The binder covers a mostly helical patch on an Rrf2 family transcriptional regulator from Alphaproteobacteria, where residues near the start of the chain sit beside a helix bearing both charged and nonpolar side chains.

Target sequence: MLSQQSRYALKALIHLASRNPEKPHPTAEIASACNVPRKFLEAILLDLKVAGLVHSTRGKLGGYSLARSPQSITFGDVIRVTDGPLALLHCASKKFYRRCLDCPDEQACQLRAIMIEARDKLSAVLDNRSLADAMNGGAGGILDDQTAPLET

The starting design, a 91-residue minibinder: MAEEYRGRPLTPEEKEEILRLINKNEQARADLYIFTMNEYGEKSDEFLSEVEKEEPDEPHLTDEQLKEFVETVIPEDEVDEFLVHLLDKIQ

Structure prediction before any mutation:
Amino acid sequence: MLSQQSRYALKALIHLASRNPEKPHPTAEIASACNVPRKFLEAILLDLKVAGLVHSTRGKLGGYSLARSPQSITFGDVIRVTDGPLALLHCASKKFYRRCLDCPDEQACQLRAIMIEARDKLSAVLDNRSLADAMNGGAGGILDDQTAPLET
Amino acid sequence: MAEEYRGRPLTPEEKEEILRLINKNEQARADLYIFTMNEYGEKSDEFLSEVEKEEPDEPHLTDEQLKEFVETVIPEDEVDEFLVHLLDKIQ
């Protein structure tokens, strides 16, 4: 399952991509637009900034902006920052490592090995989808199975 | 550091001190929010949304609010291990 952190991060980044991605957007604006608690969004934006996906700008006209063009940031790029290599089990998580209680040897664990293969295949798919695809695909992109496209 | 707390319950005083240290460290505070967002999202969203409704201009929880957040959102039997884990990342 994709984490809430990843879902909120993608919503925030798609918002920035859609709304003049080179200009800073205040955290309160992004939080309101994405319906995300501000304290959660601040934590998420800190991780994205550390990873080089956003820049922060200080001052009254400050906020967060994309560090690269929407075309160059993939869904895989974002998810690796927020979930690591798509850690489907806690024992593969970089953010909050937790040893599985029923796993005596992580290297020998067949469940972990199968889930790593699944993660790698998912990452290959997600590395071919950019933030720009989510913008341009309101009618035909990643979200194409939605009911109606948005008009500009 | 985190080794001295491993495998035992924290006293209330130890818990409060660890929370204070977490709340002072930007990355540790962020990691706390991220964990609760991912593992206990419904309860944590509700708590923070209610605080933000009452205090819309406050950027951070106070140490007491953070203690209340953790005790409300995270099951009691998981709190001590979680706090020690975050402390270990600071130190």

The binder's helix 2 lies across target Q5, A43 and D47, while helix 3 and the following loop meet target P37 through F40. All structures and outcomes here are computed, with no laboratory measurement behind them. Each trial alters the best design so far, called the parent.

## Trial 1: S49N+E52D

Would you expect S49N+E52D to help the binder engage the target? Yes, it is predicted to help, and it becomes the parent. Both changes lie in helix 3. N49, like serine, only grazes target P37. The shorter D52 keeps the salt bridge to target K39 and the hydrogen bond to R38's backbone, but gives up P37 and K39's backbone. Elsewhere, binder D45 and P59 reach target Q4 and E42. Neither change can be credited alone.

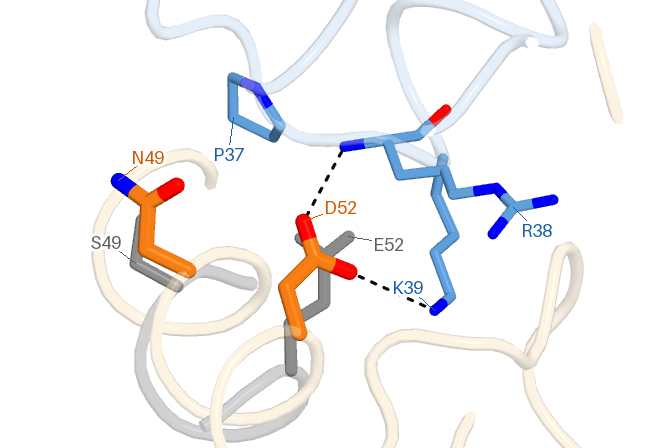
E52D and S49N beside target P37, R38 and K39, with old side chains gray, new ones orange and target residues blue. Throughout, dashed lines are the polar contacts of just the one model drawn; some don't hold up in repeat predictions, and the text doesn't count them.

## Trial 2: N38Q

How would the binder fare with N38Q? Likely worse than the parent, which stays. In helix 2, N38 hydrogen-bonds to both the side chain and backbone of target Q5. Glutamine loses the backbone bond, perhaps because its extra carbon misplaces the amide, and some packing on target P37, R38 and E42 also goes.

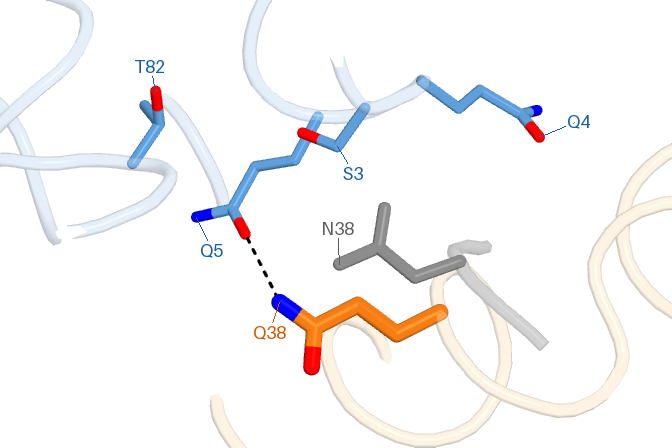
N38Q near target S3, Q4, Q5 and T82.

## Trial 3: E39D

Does E39D improve recognition of the target? No, predicted recognition is about the same, so the parent stands. Neither acid at this helix 2 position makes steady contact with the target, and lost packing by binder D52 and P59 seems to cost little.

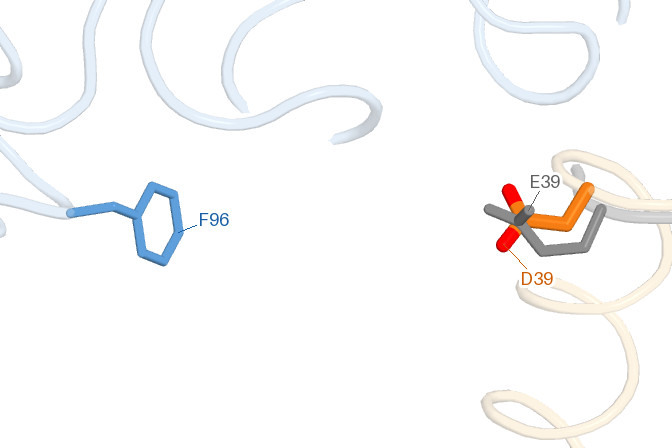
E39D shown with target F96.

## Trial 4: Y33F+D52N

Does Y33F+D52N send binding up, send it down or leave it flat? The prediction is sharply down, and the pair is discarded. Y33, in helix 2, loses the hydroxyl from a ring that rests on target K39, F40 and A43. D52 loses the charge that pairs with target K39. No reliable bound structure emerges, and either loss could be responsible.

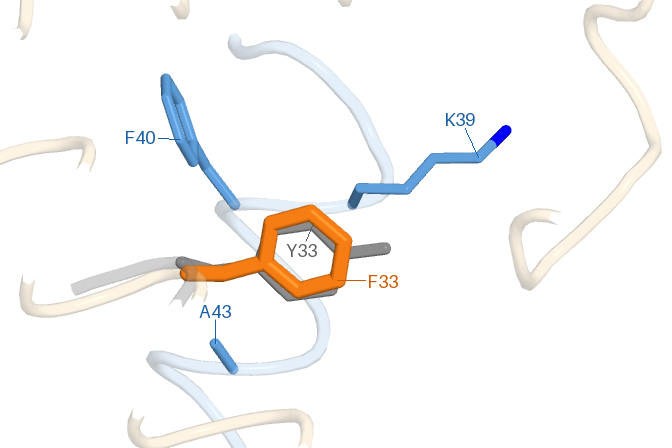
Y33F beside target K39, F40 and A43.

## Trial 5: D45I

Does D45I strengthen or weaken the complex? Neither, by prediction, and the parent is unchanged. In helix 3, D45 hydrogen-bonds to target Q4 and Y8 and touches P37. Isoleucine lies against target P37 and F40 without those bonds, suggesting that they are dispensable or that nonpolar contact compensates.

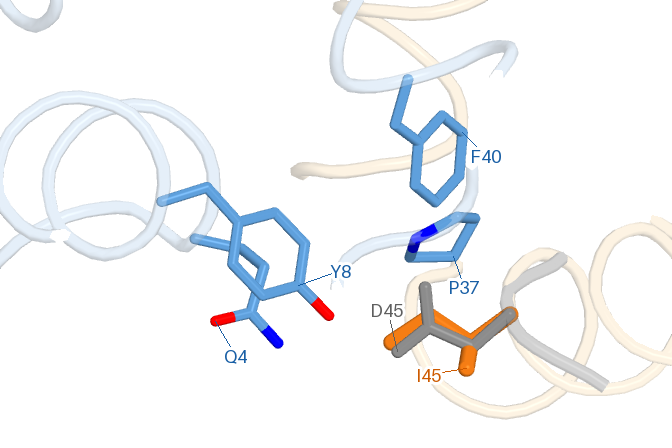
D45I among target Q4, Y8, P37 and F40.

## Trial 6: I34W+D45Y

Would passing over I34W+D45Y mean missing a better binder? No, predicted binding falls steeply, and the pair is dropped. I34, in helix 2, nestles against target Q5, A43 and I44, while D45 bonds to target Q4 and Y8. With large rings at both positions, the complex cannot be modelled with confidence. Crowding is plausible, at either site or both.

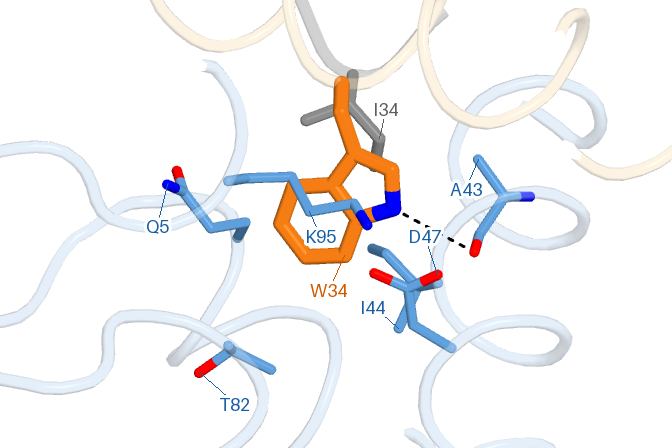
I34W with target Q5, A43, I44, D47, T82 and K95.

## Trial 7: D45G

Would you expect D45G to aid engagement? Yes, the model favors it, and it becomes the parent. Glycine gives up the hydrogen bonds to target Q4 and Y8 and only brushes P37 and F40. Binder Y33, L48 and P59 lose some packing too. The contacts do not explain the gain, but with the isoleucine result it suggests that an acid is unnecessary here.

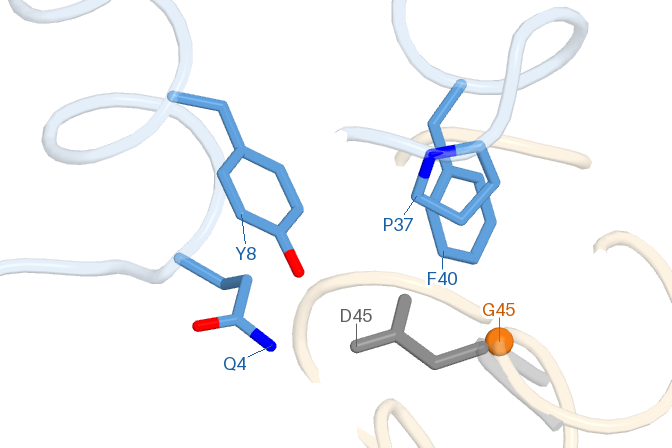
D45G among target Q4, Y8, P37 and F40.

## Trial 8: Q27M+E58N

How would a binder carrying Q27M+E58N compare with the parent? Likely on par, so the parent remains. In helix 2, methionine trades Q27's hydrogen bond to target D47 for nonpolar contact with L46 and V50. In the loop, N58 keeps E58's hydrogen bond to target K39, probably because that bond uses the binder's backbone.

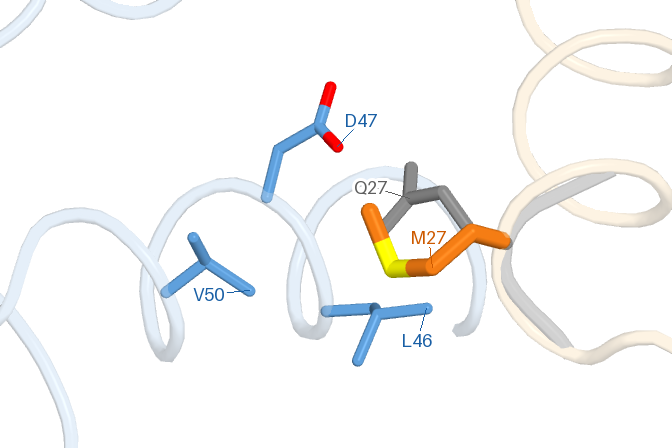
Q27M beside target L46, D47 and V50.

## Trial 9: Y33R

Does Y33R confer better recognition? No, predicted recognition is far worse, and tyrosine stays. Its ring lies on target K39 and A43, whereas arginine yields no trustworthy bound structure. Losing that flat surface and putting a positive charge beside the target's lysine may both hurt.

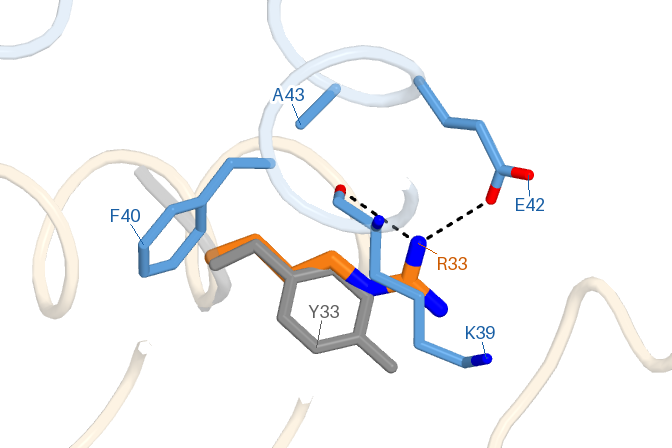
Y33R near target K39, F40, E42 and A43.

## Trial 10: I22V+Q27R

Up, down or flat: what does I22V+Q27R do to binding? Up, in the prediction, and this is the new parent. Position 22, in helix 1, has no steady target contact with either side chain. R27 turns a hydrogen bond to target D47 into a salt bridge, and binder D31 no longer sits close to that like charge, though Y33 loses target A43. Arginine is the likelier contributor, but the changes come together.

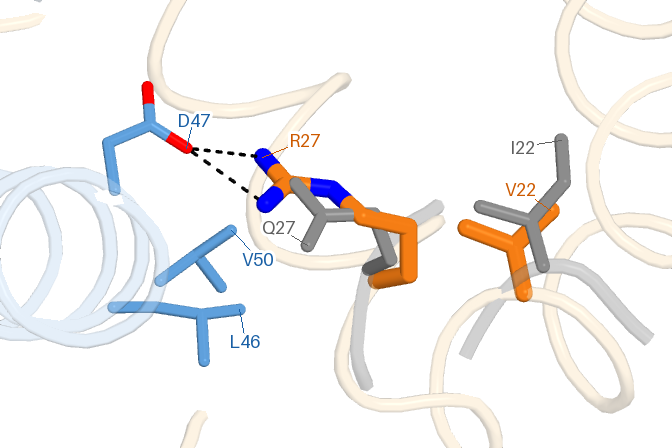
Q27R and I22V, shown with target L46, D47 and V50.

## Trial 11: L48W+P59N

Does L48W+P59N tighten or loosen the complex? It is predicted to loosen it greatly and is not kept. L48, in helix 3, fits against target P37, K39 and F40, while the loop's P59 only skims target R38 and K39. The variant has no dependable bound model. Tryptophan may be too bulky, though removing proline could also unsettle the loop.

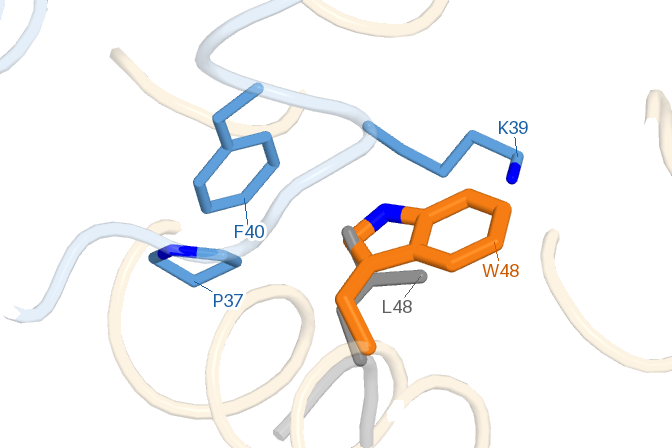
L48W against target P37, K39 and F40.

## Trial 12: R27E

Would skipping R27E mean overlooking a better binder? No, predicted binding declines, so arginine stays. Glutamate loses the salt bridge to target D47 and merely grazes L46. This single change supports a charge preference: next to the target's acid, positive appears favorable, neutral workable and negative unfavorable.

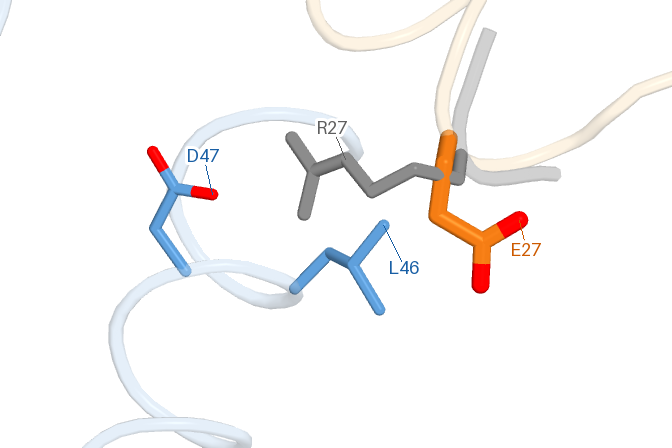
R27E beside target L46 and D47.

## Trial 13: M37K

Would you expect M37K to help engagement? No, it is predicted to hinder it severely, and the parent holds. From helix 2, M37 reaches among target Q4, Q5, Y8, F40 and I44. Lysine gives no convincing bound structure, probably because this largely nonpolar pocket cannot satisfy a buried charge.

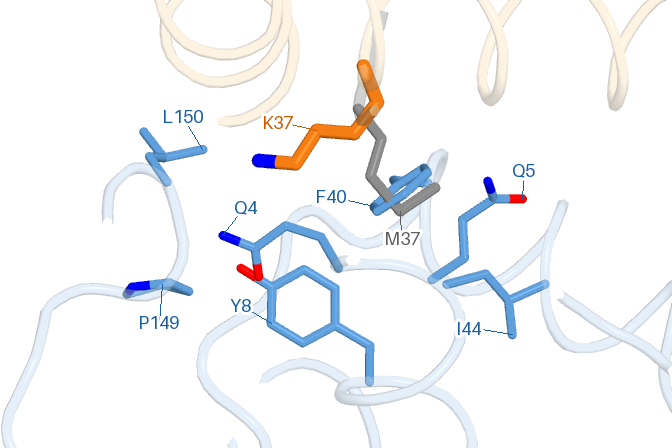
M37K with target Q4, Q5, Y8, F40, I44, P149 and L150.

## Trial 14: L48E

Were the binder to carry L48E, how would it fare? Likely far worse than the parent, so leucine is retained. Glutamate still touches target K39 and F40 but loses P37. Binder N38, D52 and P56 also lose hydrogen bonds to target Q4 and R38, despite added packing by Y33 and I34. Even beside a lysine, this site seems to need a nonpolar side chain.

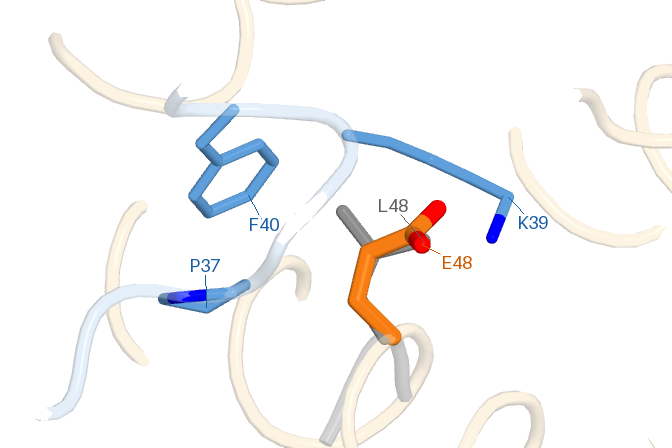
L48E against target P37, K39 and F40.

## Trial 15: M37I+D52Y

Does M37I+D52Y improve recognition? No, computed recognition worsens greatly, and neither change is kept. The branched I37 stays in the pocket but loses target Q5. Y52 rests on target K39, giving up the salt bridge there and the hydrogen bond to R38's backbone. Binder D31 also comes near target D47 again. The individual costs cannot be separated.

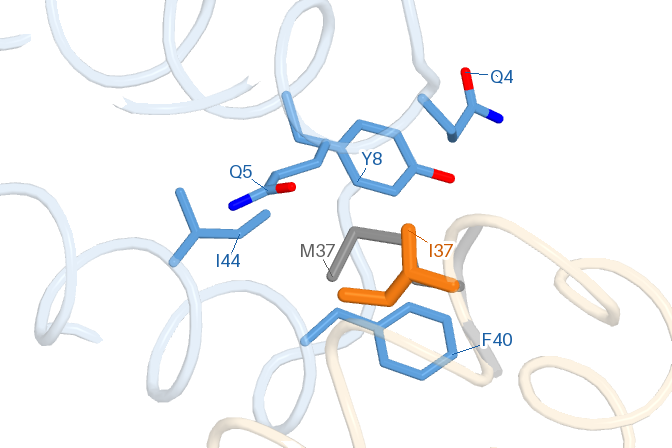
M37I among target Q4, Q5, Y8, F40 and I44.

## Trial 16: I34M+P59D

Is binding up, down or flat with I34M+P59D? Far down, as modelled, so the parent carries on. M34 keeps target Q5 and A43 and adds I44 and D47, while D59 only brushes target K39. Binder N38 loses its bond to target Q4's backbone. The contacts hardly explain so large a drop, and touching more of the target is evidently no guarantee.

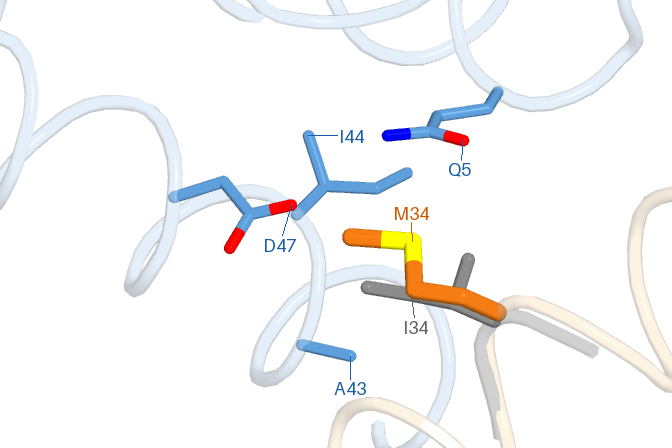
I34M beside target Q5, A43, I44 and D47.

## Trial 17: Y33D+H60E

Does Y33D+H60E strengthen or weaken the complex? It is expected to weaken it greatly and is set aside. D33 shifts from target K39 to F40. In the loop, H60 only skims target K39, whereas E60 forms a salt bridge with it but sits near the target's acidic E42. Binder D52 and E58 lose their bonds to K39, so the new pairing may displace existing ones.

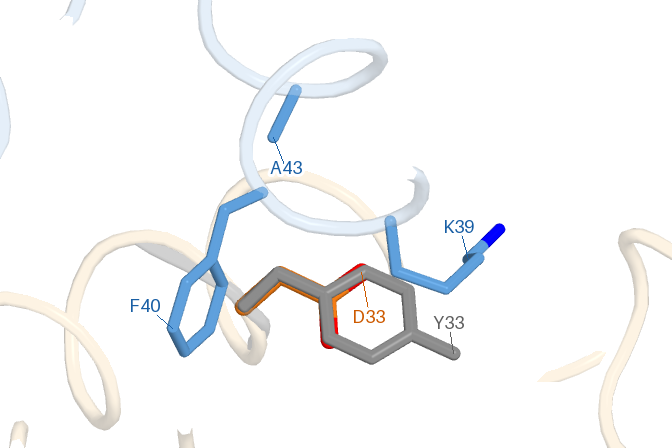
Y33D near target K39, F40 and A43.

## Trial 18: N49P+P59D

Would leaving out N49P+P59D mean missing a better binder? No, predicted binding is far poorer, and the parent stays. P49 loses a light touch on target P37, while D59 gains a backbone hydrogen bond to target K39. Binder D52 loses its bonds to target R38 and K39. Proline may distort helix 3, but P59D could contribute and is never tested alone.

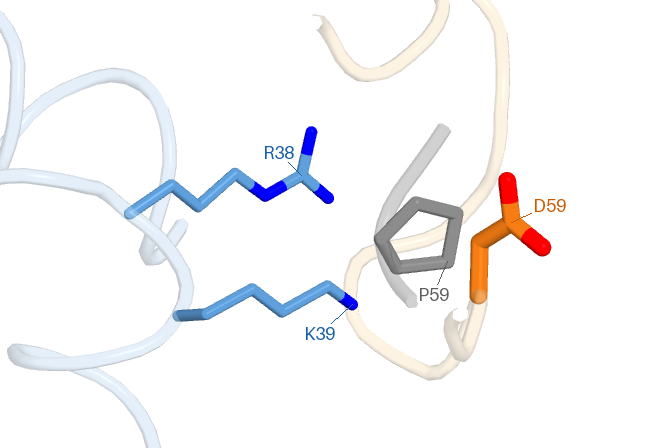
P59D beside target R38 and K39.

## What the target wants

The best design comes from trial 10 and carries I22V+Q27R+D45G+S49N+E52D. Its interface is confidently modelled, and it is predicted to bind far better than the start.

Final sequence: MAEEYRGRPLTPEEKEEILRLVNKNERARADLYIFTMNEYGEKSGEFLNEVDKEEPDEPHLTDEQLKEFVETVIPEDEVDEFLVHLLDKIQ

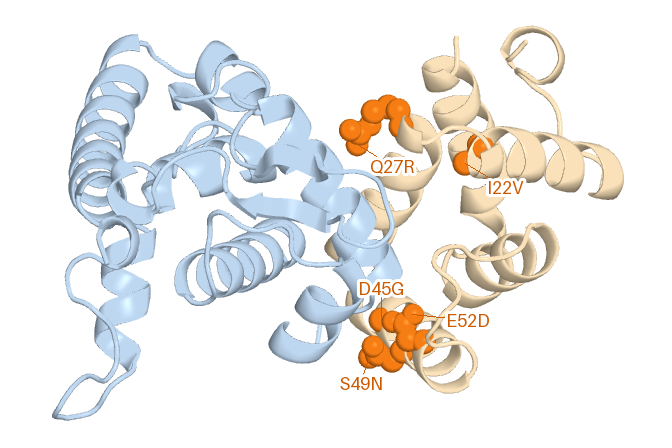
The whole final complex, with the target pale blue, the binder pale orange and side chains that differ from the start as orange spheres.

The predictions favor a nonpolar center: binder M37 in the pocket lined by target Y8, F40 and I44, L48 against target P37 and F40, and Y33 along target K39. Binder I34 and A30 cover target A43.

Around that center, they favor arginine at binder position 27 facing target D47, a short amide at 38 for the backbone of target Q4 and Q5, and aspartate at 52 for target R38 and K39, although position 52 is only ever changed in pairs. The binder's loop holds those last two residues through the backbone of P56 and E58. At binder position 45, glycine is preferred.

The predictions argue against charges at binder positions 33, 37 and 48, an acid at 27 and a longer amide at 38. Large rings at 34, 45 or 48, proline in helix 3 and replacement of P59 also warrant caution, though that evidence comes only from paired changes.